Side-chain edits in a minibinder for a DUF1811 protein

The target is a DUF1811 domain-containing protein from Bacilli: MPSQLLSDMSKDQLLEEMSSCQRKATAALKDGVTNEYQVYEQRYFLAKSYLIDRTTIESGTTYGLATTTDLFIVEYLDGIMAYGTILGAKEKRAFPIGRLVPLDFTRDSS

The starting design is a minibinder of 86 residues: SRRELLVEFLRGMFGFFPEAIRLLVELAKELREIVEEYVKKRPEGISEEEAKRAMKEFRESMIEALELLGYEEEAEEVKRIAEEDQ

Predicted complex (target, then binder):
């Protein structure tokens, strides 16, 4: 049976989908199936993206990219995707907003 | 607090998948070299003592994040790395 589209899921369904993806990704890595791990990792962050209020993502602001050591400068959003550039690179890239991690610990007081 | 924000940052960056946890541990191994290069390249840089303290605090936050996520063996590995740099 075809799975339900993420965009059609409720908050509770999206949370369940994230948990399921995390379990499946963990199992895939344990079994050494790297490509399957990557599929479930991607779907996890896509599901997370539908839970995020887009207005909290600021153009011009730098974010961490989950599961990497990269920083990403957001230029604009389109749907659940953030477009921008990885710090130190010239190529334009796009990532689901669910991969963006705030750098709140570096924020100036005031 | 800043420590709490840093733990949440590390949790967000590395905390959801076993492969990402390995990346956090690898970062802990490379941290001394990264910090040494940073200190050398800054004309108005922080002192070596300040850099060492920052590195220690960052590793302690790594350990706490790993423990909160249930990766106790990985937390012990970072502890050993931190002790080797003492």

The binder's first helix lies along the target's Gly64 to Thr69 and Val101 to Phe105 stretches. The following loop and the start of the second helix meet a helical face of the target that includes Gln22, Tyr37, Tyr44 and Phe45, and the second helix also touches the target's Thr67 and Thr68. All structures and all gains or losses in binding described here are computed, and none has been checked by experiment.

Each step edits the best design so far and is compared with it. An edit is carried forward only if the variant ranks higher.

Step 1. What does Arg2→Met do at the start of the binder's first helix?

Prediction: The variant ranks lower. Arg2 rests against the target's Phe105 and hydrogen-bonds to its backbone, whereas the methionine variant cannot be placed reliably on the target. Methionine keeps a long, flexible chain but has no side-chain donor, so losing that bond is a plausible cost.

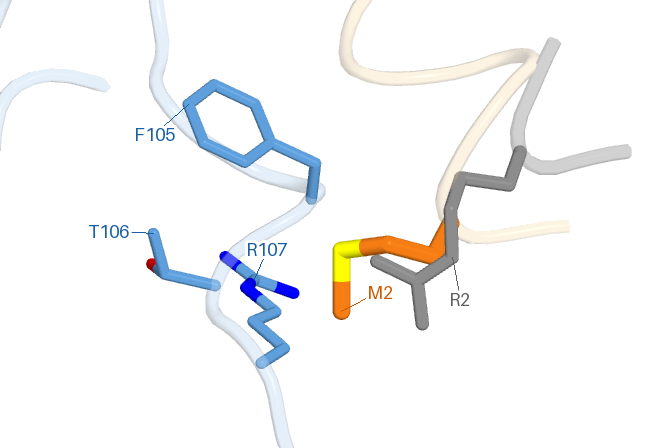
Arg2→Met beside the target's Phe105, Thr106 and Arg107, with the old side chain gray, the new one orange and target residues blue. Each close-up shows one of several predicted models, with close polar atoms joined by dashes; only those that persist from model to model count as bonds in the text.

Step 2. How does Met13→Leu fare, late in the first helix?

Prediction: It ranks far lower. Met13 fits against the target's Gly64, Leu65 and Val101, and its backbone hydrogen-bonds to that of the target's Thr67. With leucine, the binder's position is uncertain. Both residues are hydrophobic, which suggests that shape matters here: leucine is shorter and branched, and may not reach where methionine does.

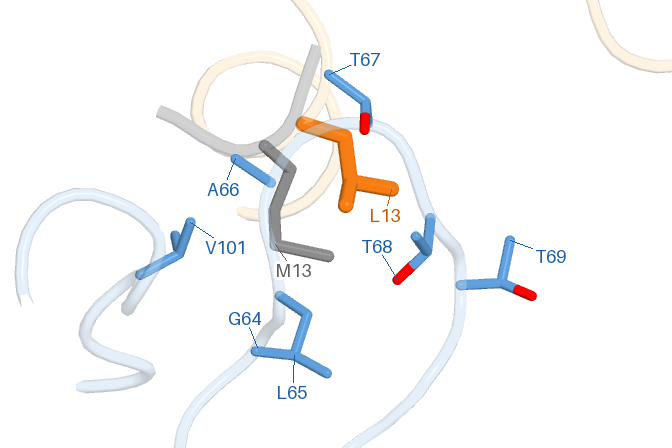
Met13→Leu with the target's Gly64 to Thr69 and Val101.

Step 3. What follows from Phe17→Glu in the binder's loop?

Prediction: The ranking falls sharply. Phe17 sits among the target's Ala25, Tyr37, Glu41, Tyr44 and Phe45, and no dependable complex emerges once it is replaced. Glutamate removes a ring from an aromatic cluster and would bring a negative charge near the target's Glu41, both probably unfavorable.

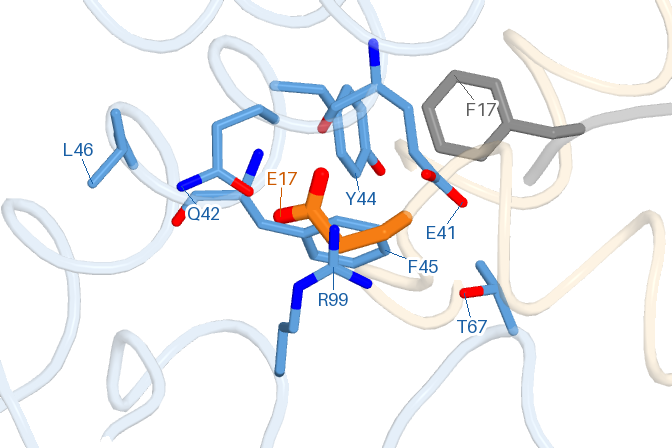
Phe17→Glu overlaid on the earlier design's pose, near the target's Glu41, Tyr44 and Phe45.

Step 4. How does an aromatic ring serve in the first helix, with Met13→Phe?

Prediction: This variant comes out much lower. Methionine's fit against the target's Gly64, Leu65 and Val101 gives way to an unresolved binding arrangement. A broad, rigid ring may be unable to settle where the two backbones come close enough to hydrogen-bond.

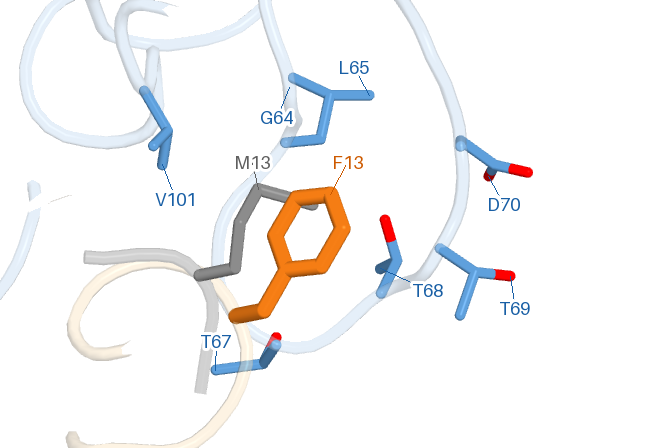
Met13→Phe near the target's Gly64, Leu65, Thr67 and Val101.

Step 5. What about Pro18→Trp, where the binder's second helix begins?

Prediction: Tryptophan ranks lower. Pro18 touches the target's Thr26, while the variant's contacts cannot be assigned with confidence. Proline often suits the first turn of a helix, so the edit may loosen the local backbone as well as add awkward bulk.

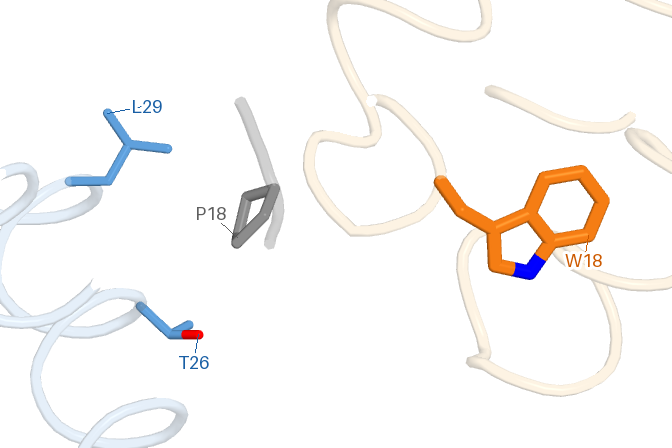
Pro18→Trp overlaid on the earlier design's pose, with the target's Thr26 and Leu29.

Step 6. What is the effect of Arg11→Ile in the first helix?

Prediction: The design ranks far higher, and Ile11 is carried forward. Neither residue makes lasting contact with the target, although elsewhere a backbone hydrogen bond appears between the binder's Glu19 and the target's Tyr37. Contacts at the edited position do not explain the gain. One possibility is that isoleucine alters the binder's own packing and so helps present its binding face.

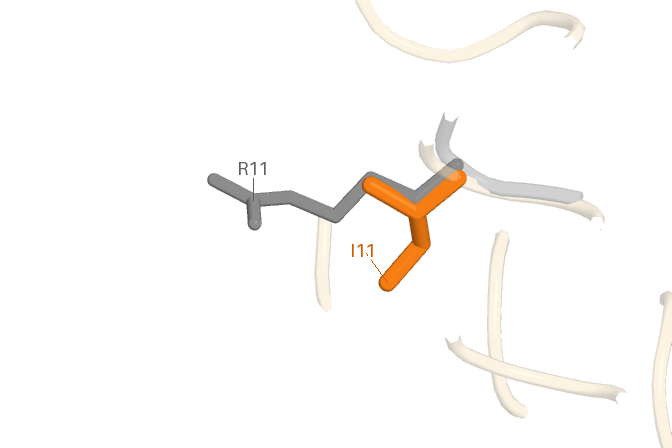
Arg11→Ile, with no target residue near enough to be drawn.

Step 7. With Ile11 in place, how does Phe17→Met compare?

Prediction: It ranks much lower. Phe17 contacts the target's Gln22, Ala25, Tyr37, Glu41, Tyr44 and Phe45. Methionine keeps Ala25 and Tyr37 but leaves the others for the target's Thr26 and Leu29. The binder's Phe16 now leans on the target's Gln22, Glu41 and Phe45, while the binder's Glu19 loses both its hydrogen bond and its packing with Tyr37. Hydrophobicity alone seems insufficient, and the ring probably holds this whole loop in position.

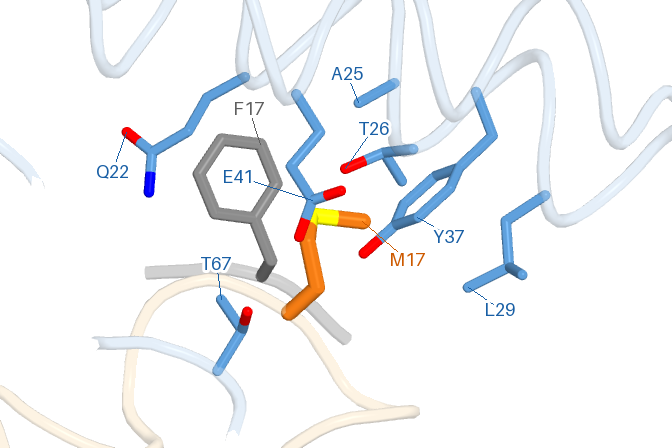
Phe17→Met among the target's Gln22, Ala25, Thr26, Leu29, Tyr37 and Glu41.

Step 8. Where does Leu5→Val, early in the first helix, leave the design?

Prediction: The design ranks lower. Valine touches the target's Asp104 and Phe105 just as leucine does, and the binder's Phe14 even gains contact with the target's Thr68, so the contacts give no clear reason. Valine is shorter and branches next to the backbone, which may make for a looser fit and a less stable helix.

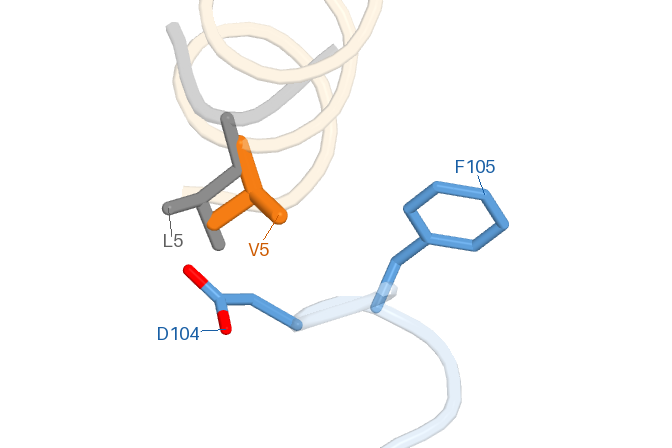
Leu5→Val beside the target's Asp104 and Phe105.

Step 9. What happens one helical turn along, with Phe9→Trp?

Prediction: A large drop in rank follows. Phe9 lies against the target's hydrophobic Val101, Leu103 and Phe105, but the tryptophan variant has no well-defined placement. Its larger double ring, which also carries a polar NH, may not fit a space that suits phenylalanine.

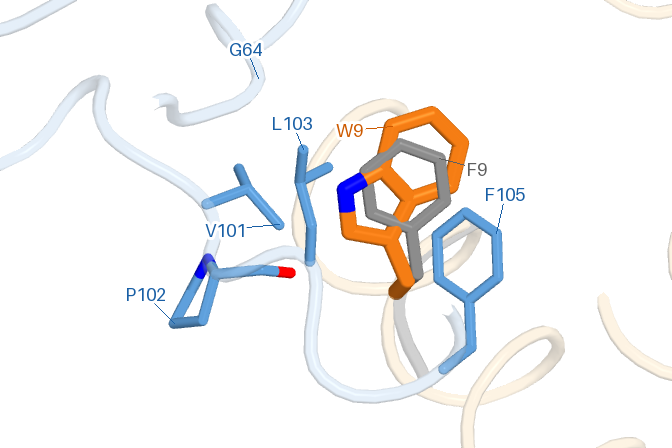
Phe9→Trp overlaid on the earlier design's pose, near the target's Val101, Leu103 and Phe105.

Step 10. How does Leu23→Gly fare in the second helix?

Prediction: Glycine ranks far lower. Leu23 covers Thr68 and Thr69 in a target loop, and without it the docking becomes unreliable. Glycine has no side chain to offer those threonines and tends to destabilize helices, so either effect could contribute.

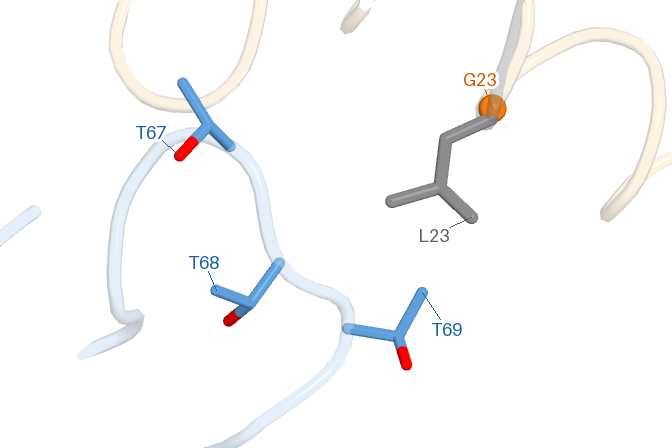
Leu23→Gly overlaid on the earlier design's pose, with the target's Thr67, Thr68 and Thr69.

Step 11. What does Met13→Ile do in the first helix?

Prediction: It puts the design far lower. Methionine reaches the target's Gly64, Leu65 and Val101, whereas isoleucine yields no trustworthy interface. Branching so near the main chain might crowd the backbone hydrogen bond with the target's Thr67, again suggesting a need for a slender side chain.

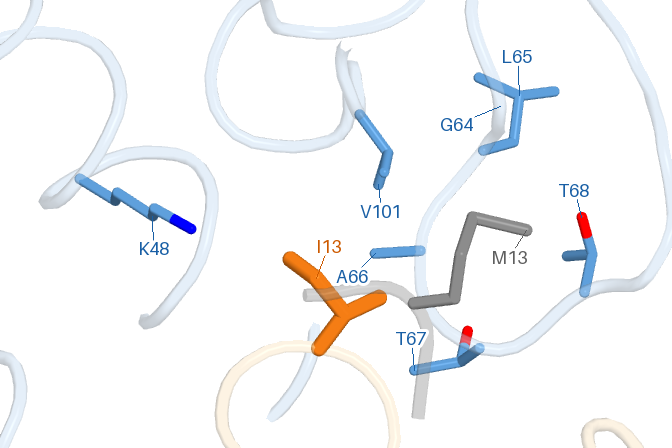
Met13→Ile with the target's Lys48, Gly64 to Thr68 and Val101.

Step 12. And Val7→Ala, in the same helix?

Prediction: The variant ranks much lower. Val7 has no persistent contact with the target, yet with alanine the binder's placement is in doubt. Direct contacts cannot account for this. Valine may support the binder's fold in a way that the smaller alanine cannot.

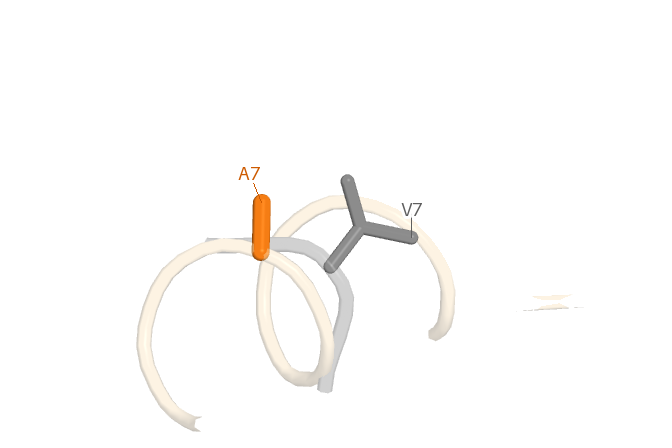
Val7→Ala overlaid on the earlier design's pose, with no target residue close enough to show.

Step 13. What comes of Phe16→Lys in the binder's loop?

Prediction: Lysine ranks far below phenylalanine. Phe16 rests on the target's Tyr44 and makes a backbone hydrogen bond with the target's Gln22, while the variant's binding geometry is unclear. Lysine could in principle keep a backbone bond, so the likelier cost is trading ring-to-ring packing for a flexible, charged chain.

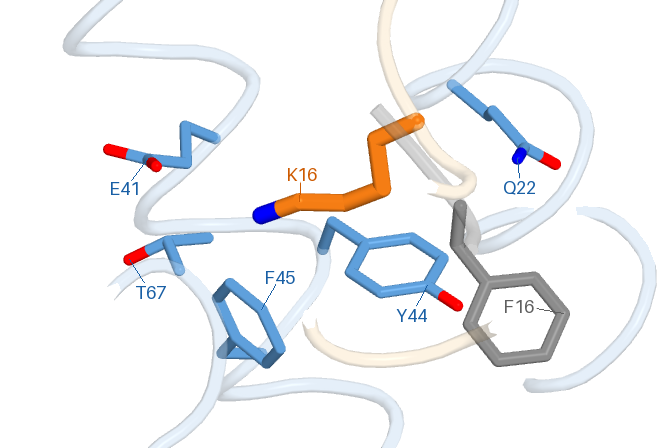
Phe16→Lys near the target's Gln22, Glu41, Tyr44 and Phe45.

Step 14. How does a charge reversal, Glu19→Lys, play out in the second helix?

Prediction: It ranks higher, and Lys19 joins Ile11 in the best design so far. Lysine keeps glutamate's packing and backbone hydrogen bond with the target's Tyr37 and also reaches the target's Leu29. No salt bridge appears, so the benefit may come from lysine's longer hydrocarbon stem lying across a hydrophobic surface.

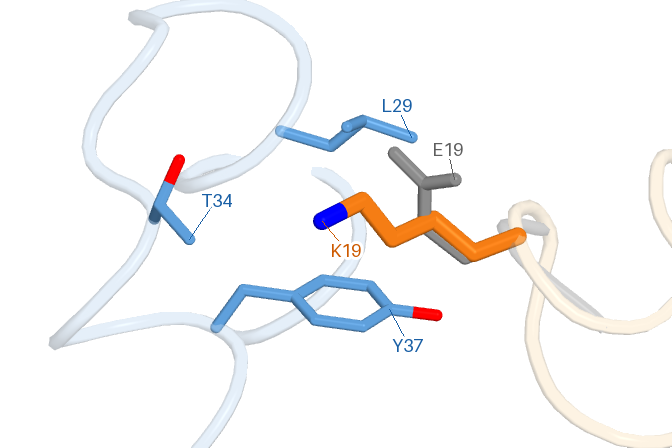
Glu19→Lys beside the target's Leu29, Thr34 and Tyr37.

Step 15. How does Met13→Leu fare in a binder carrying Ile11 and Lys19?

Prediction: It ranks far lower here too. Methionine's defined seat on the target's Gly64, Leu65 and Val101 is replaced by an uncertain complex. The preference for methionine appears to be local, since the edits carried forward do not relieve it.

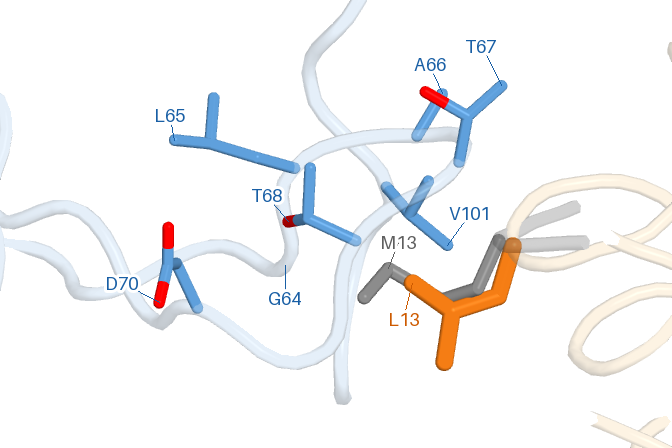
Met13→Leu with the target's Gly64 to Thr68, Asp70 and Val101.

Step 16. What is the effect of Leu5→Thr in the first helix?

Prediction: The ranking drops steeply. Both residues touch the target's Asp104 and Phe105, so the reason is not a change of partners. Threonine has roughly valine's shape with a hydroxyl in place of a methyl, and probably adds unwelcome polarity beside that Phe105 ring to the same shortness of reach.

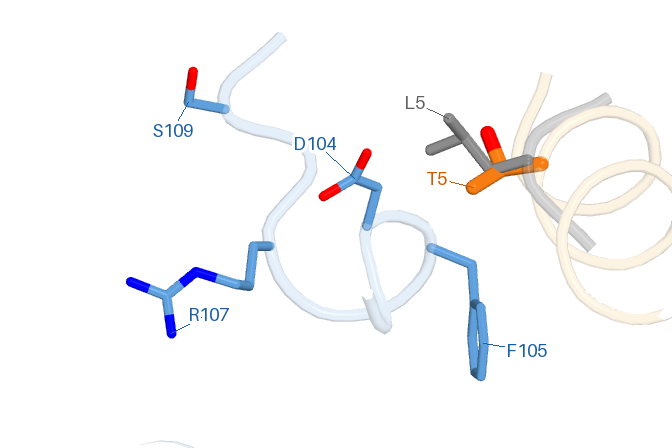
Leu5→Thr near the target's Asp104, Phe105, Arg107 and Ser109.

Step 17. What does Leu23→Tyr do in the second helix?

Prediction: Tyrosine ranks much lower. It meets the target's Thr67 instead of Thr68 and Thr69. The binder's Pro18 also parts from the target's Tyr37, and the binder's Lys19 loses its hydrogen bond to that tyrosine and its contact with the target's Leu29. The larger ring seems to displace the start of the helix. Together with the glycine result, this suggests a site sized for leucine.

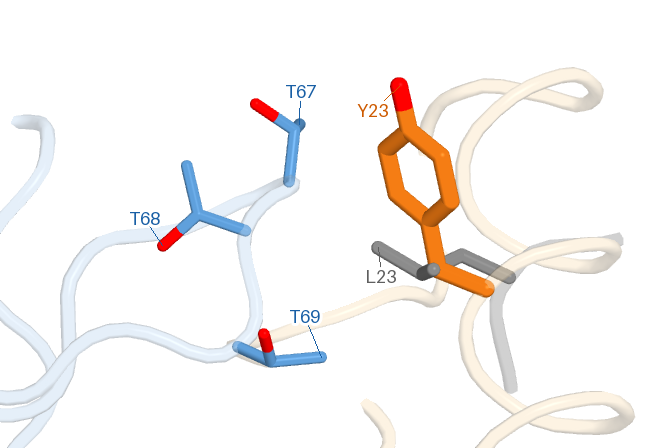
Leu23→Tyr beside the target's Thr67, Thr68 and Thr69.

Step 18. How does Met13→Ala compare in the first helix?

Prediction: It ranks far lower. Methionine spans the target's Gly64, Leu65 and Val101, while the alanine variant settles into no convincing position. A methyl group is unlikely to crowd anything, so the site probably needs to be filled as well as left free of clashes.

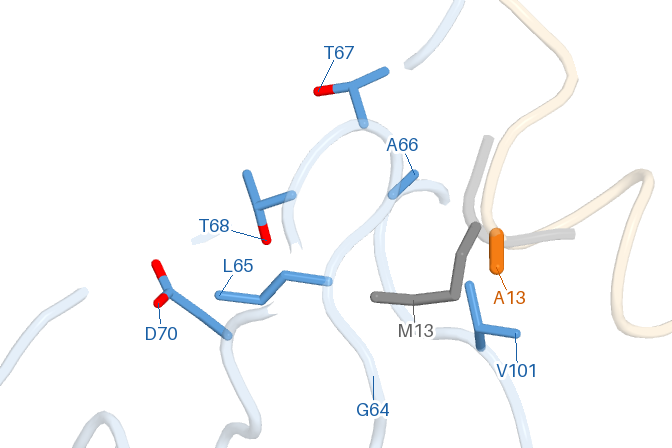
Met13→Ala near the target's Gly64, Leu65, Thr67 and Val101.

The best design overall carries Arg11→Ile + Glu19→Lys, ranks far higher than the start and has a confidently predicted interface. Its sequence is: SRRELLVEFLIGMFGFFPKAIRLLVELAKELREIVEEYVKKRPEGISEEEAKRAMKEFRESMIEALELLGYEEEAEEVKRIAEEDQ

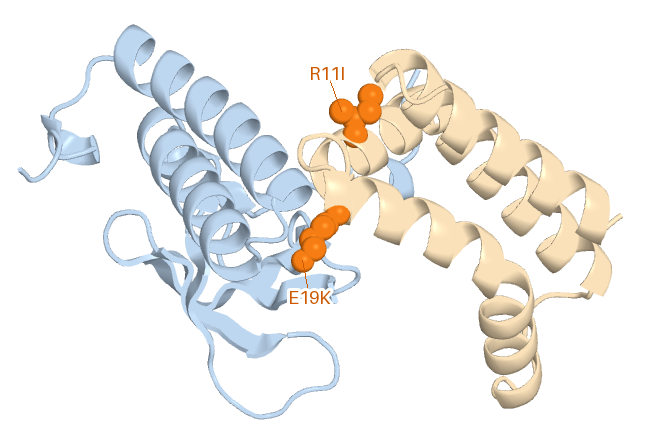
The whole final complex, with the target pale blue, the binder pale orange and the side chains from Arg11→Ile + Glu19→Lys as orange spheres.

What does this target want from a binder?

The predictions favor closely fitted hydrophobic side chains, supported by backbone hydrogen bonds with the target's Gln22, Tyr37 and Thr67. In the binder's first helix, that means Leu5 against the target's Asp104 and Phe105, Phe9 against its Val101, Leu103 and Phe105, and a long, unbranched Met13 against its Gly64, Leu65 and Val101. In the binder's loop, they favor the rings of Phe16 and Phe17 on the aromatic patch around the target's Tyr44. In the second helix, they favor Pro18 and the long stem of Lys19 by the target's Leu29 and Tyr37, and a medium-sized Leu23 on its Thr68 and Thr69. The binder's Leu6, Phe14 and Ala20 also touch the target, but no step tests them.

Positions outside the final interface matter too: in the binder, Ile11 ranks far above arginine, Val7 far above alanine, and Arg2 above methionine. The predictions argue against putting a charge in place of either loop ring or methionine in place of Phe17, shortening Leu5, enlarging Phe9 or Pro18, and making Leu23 much smaller or larger. They are most consistent about the binder's Met13, where leucine, isoleucine, phenylalanine and alanine are all nonpolar and all give much weaker predicted binding.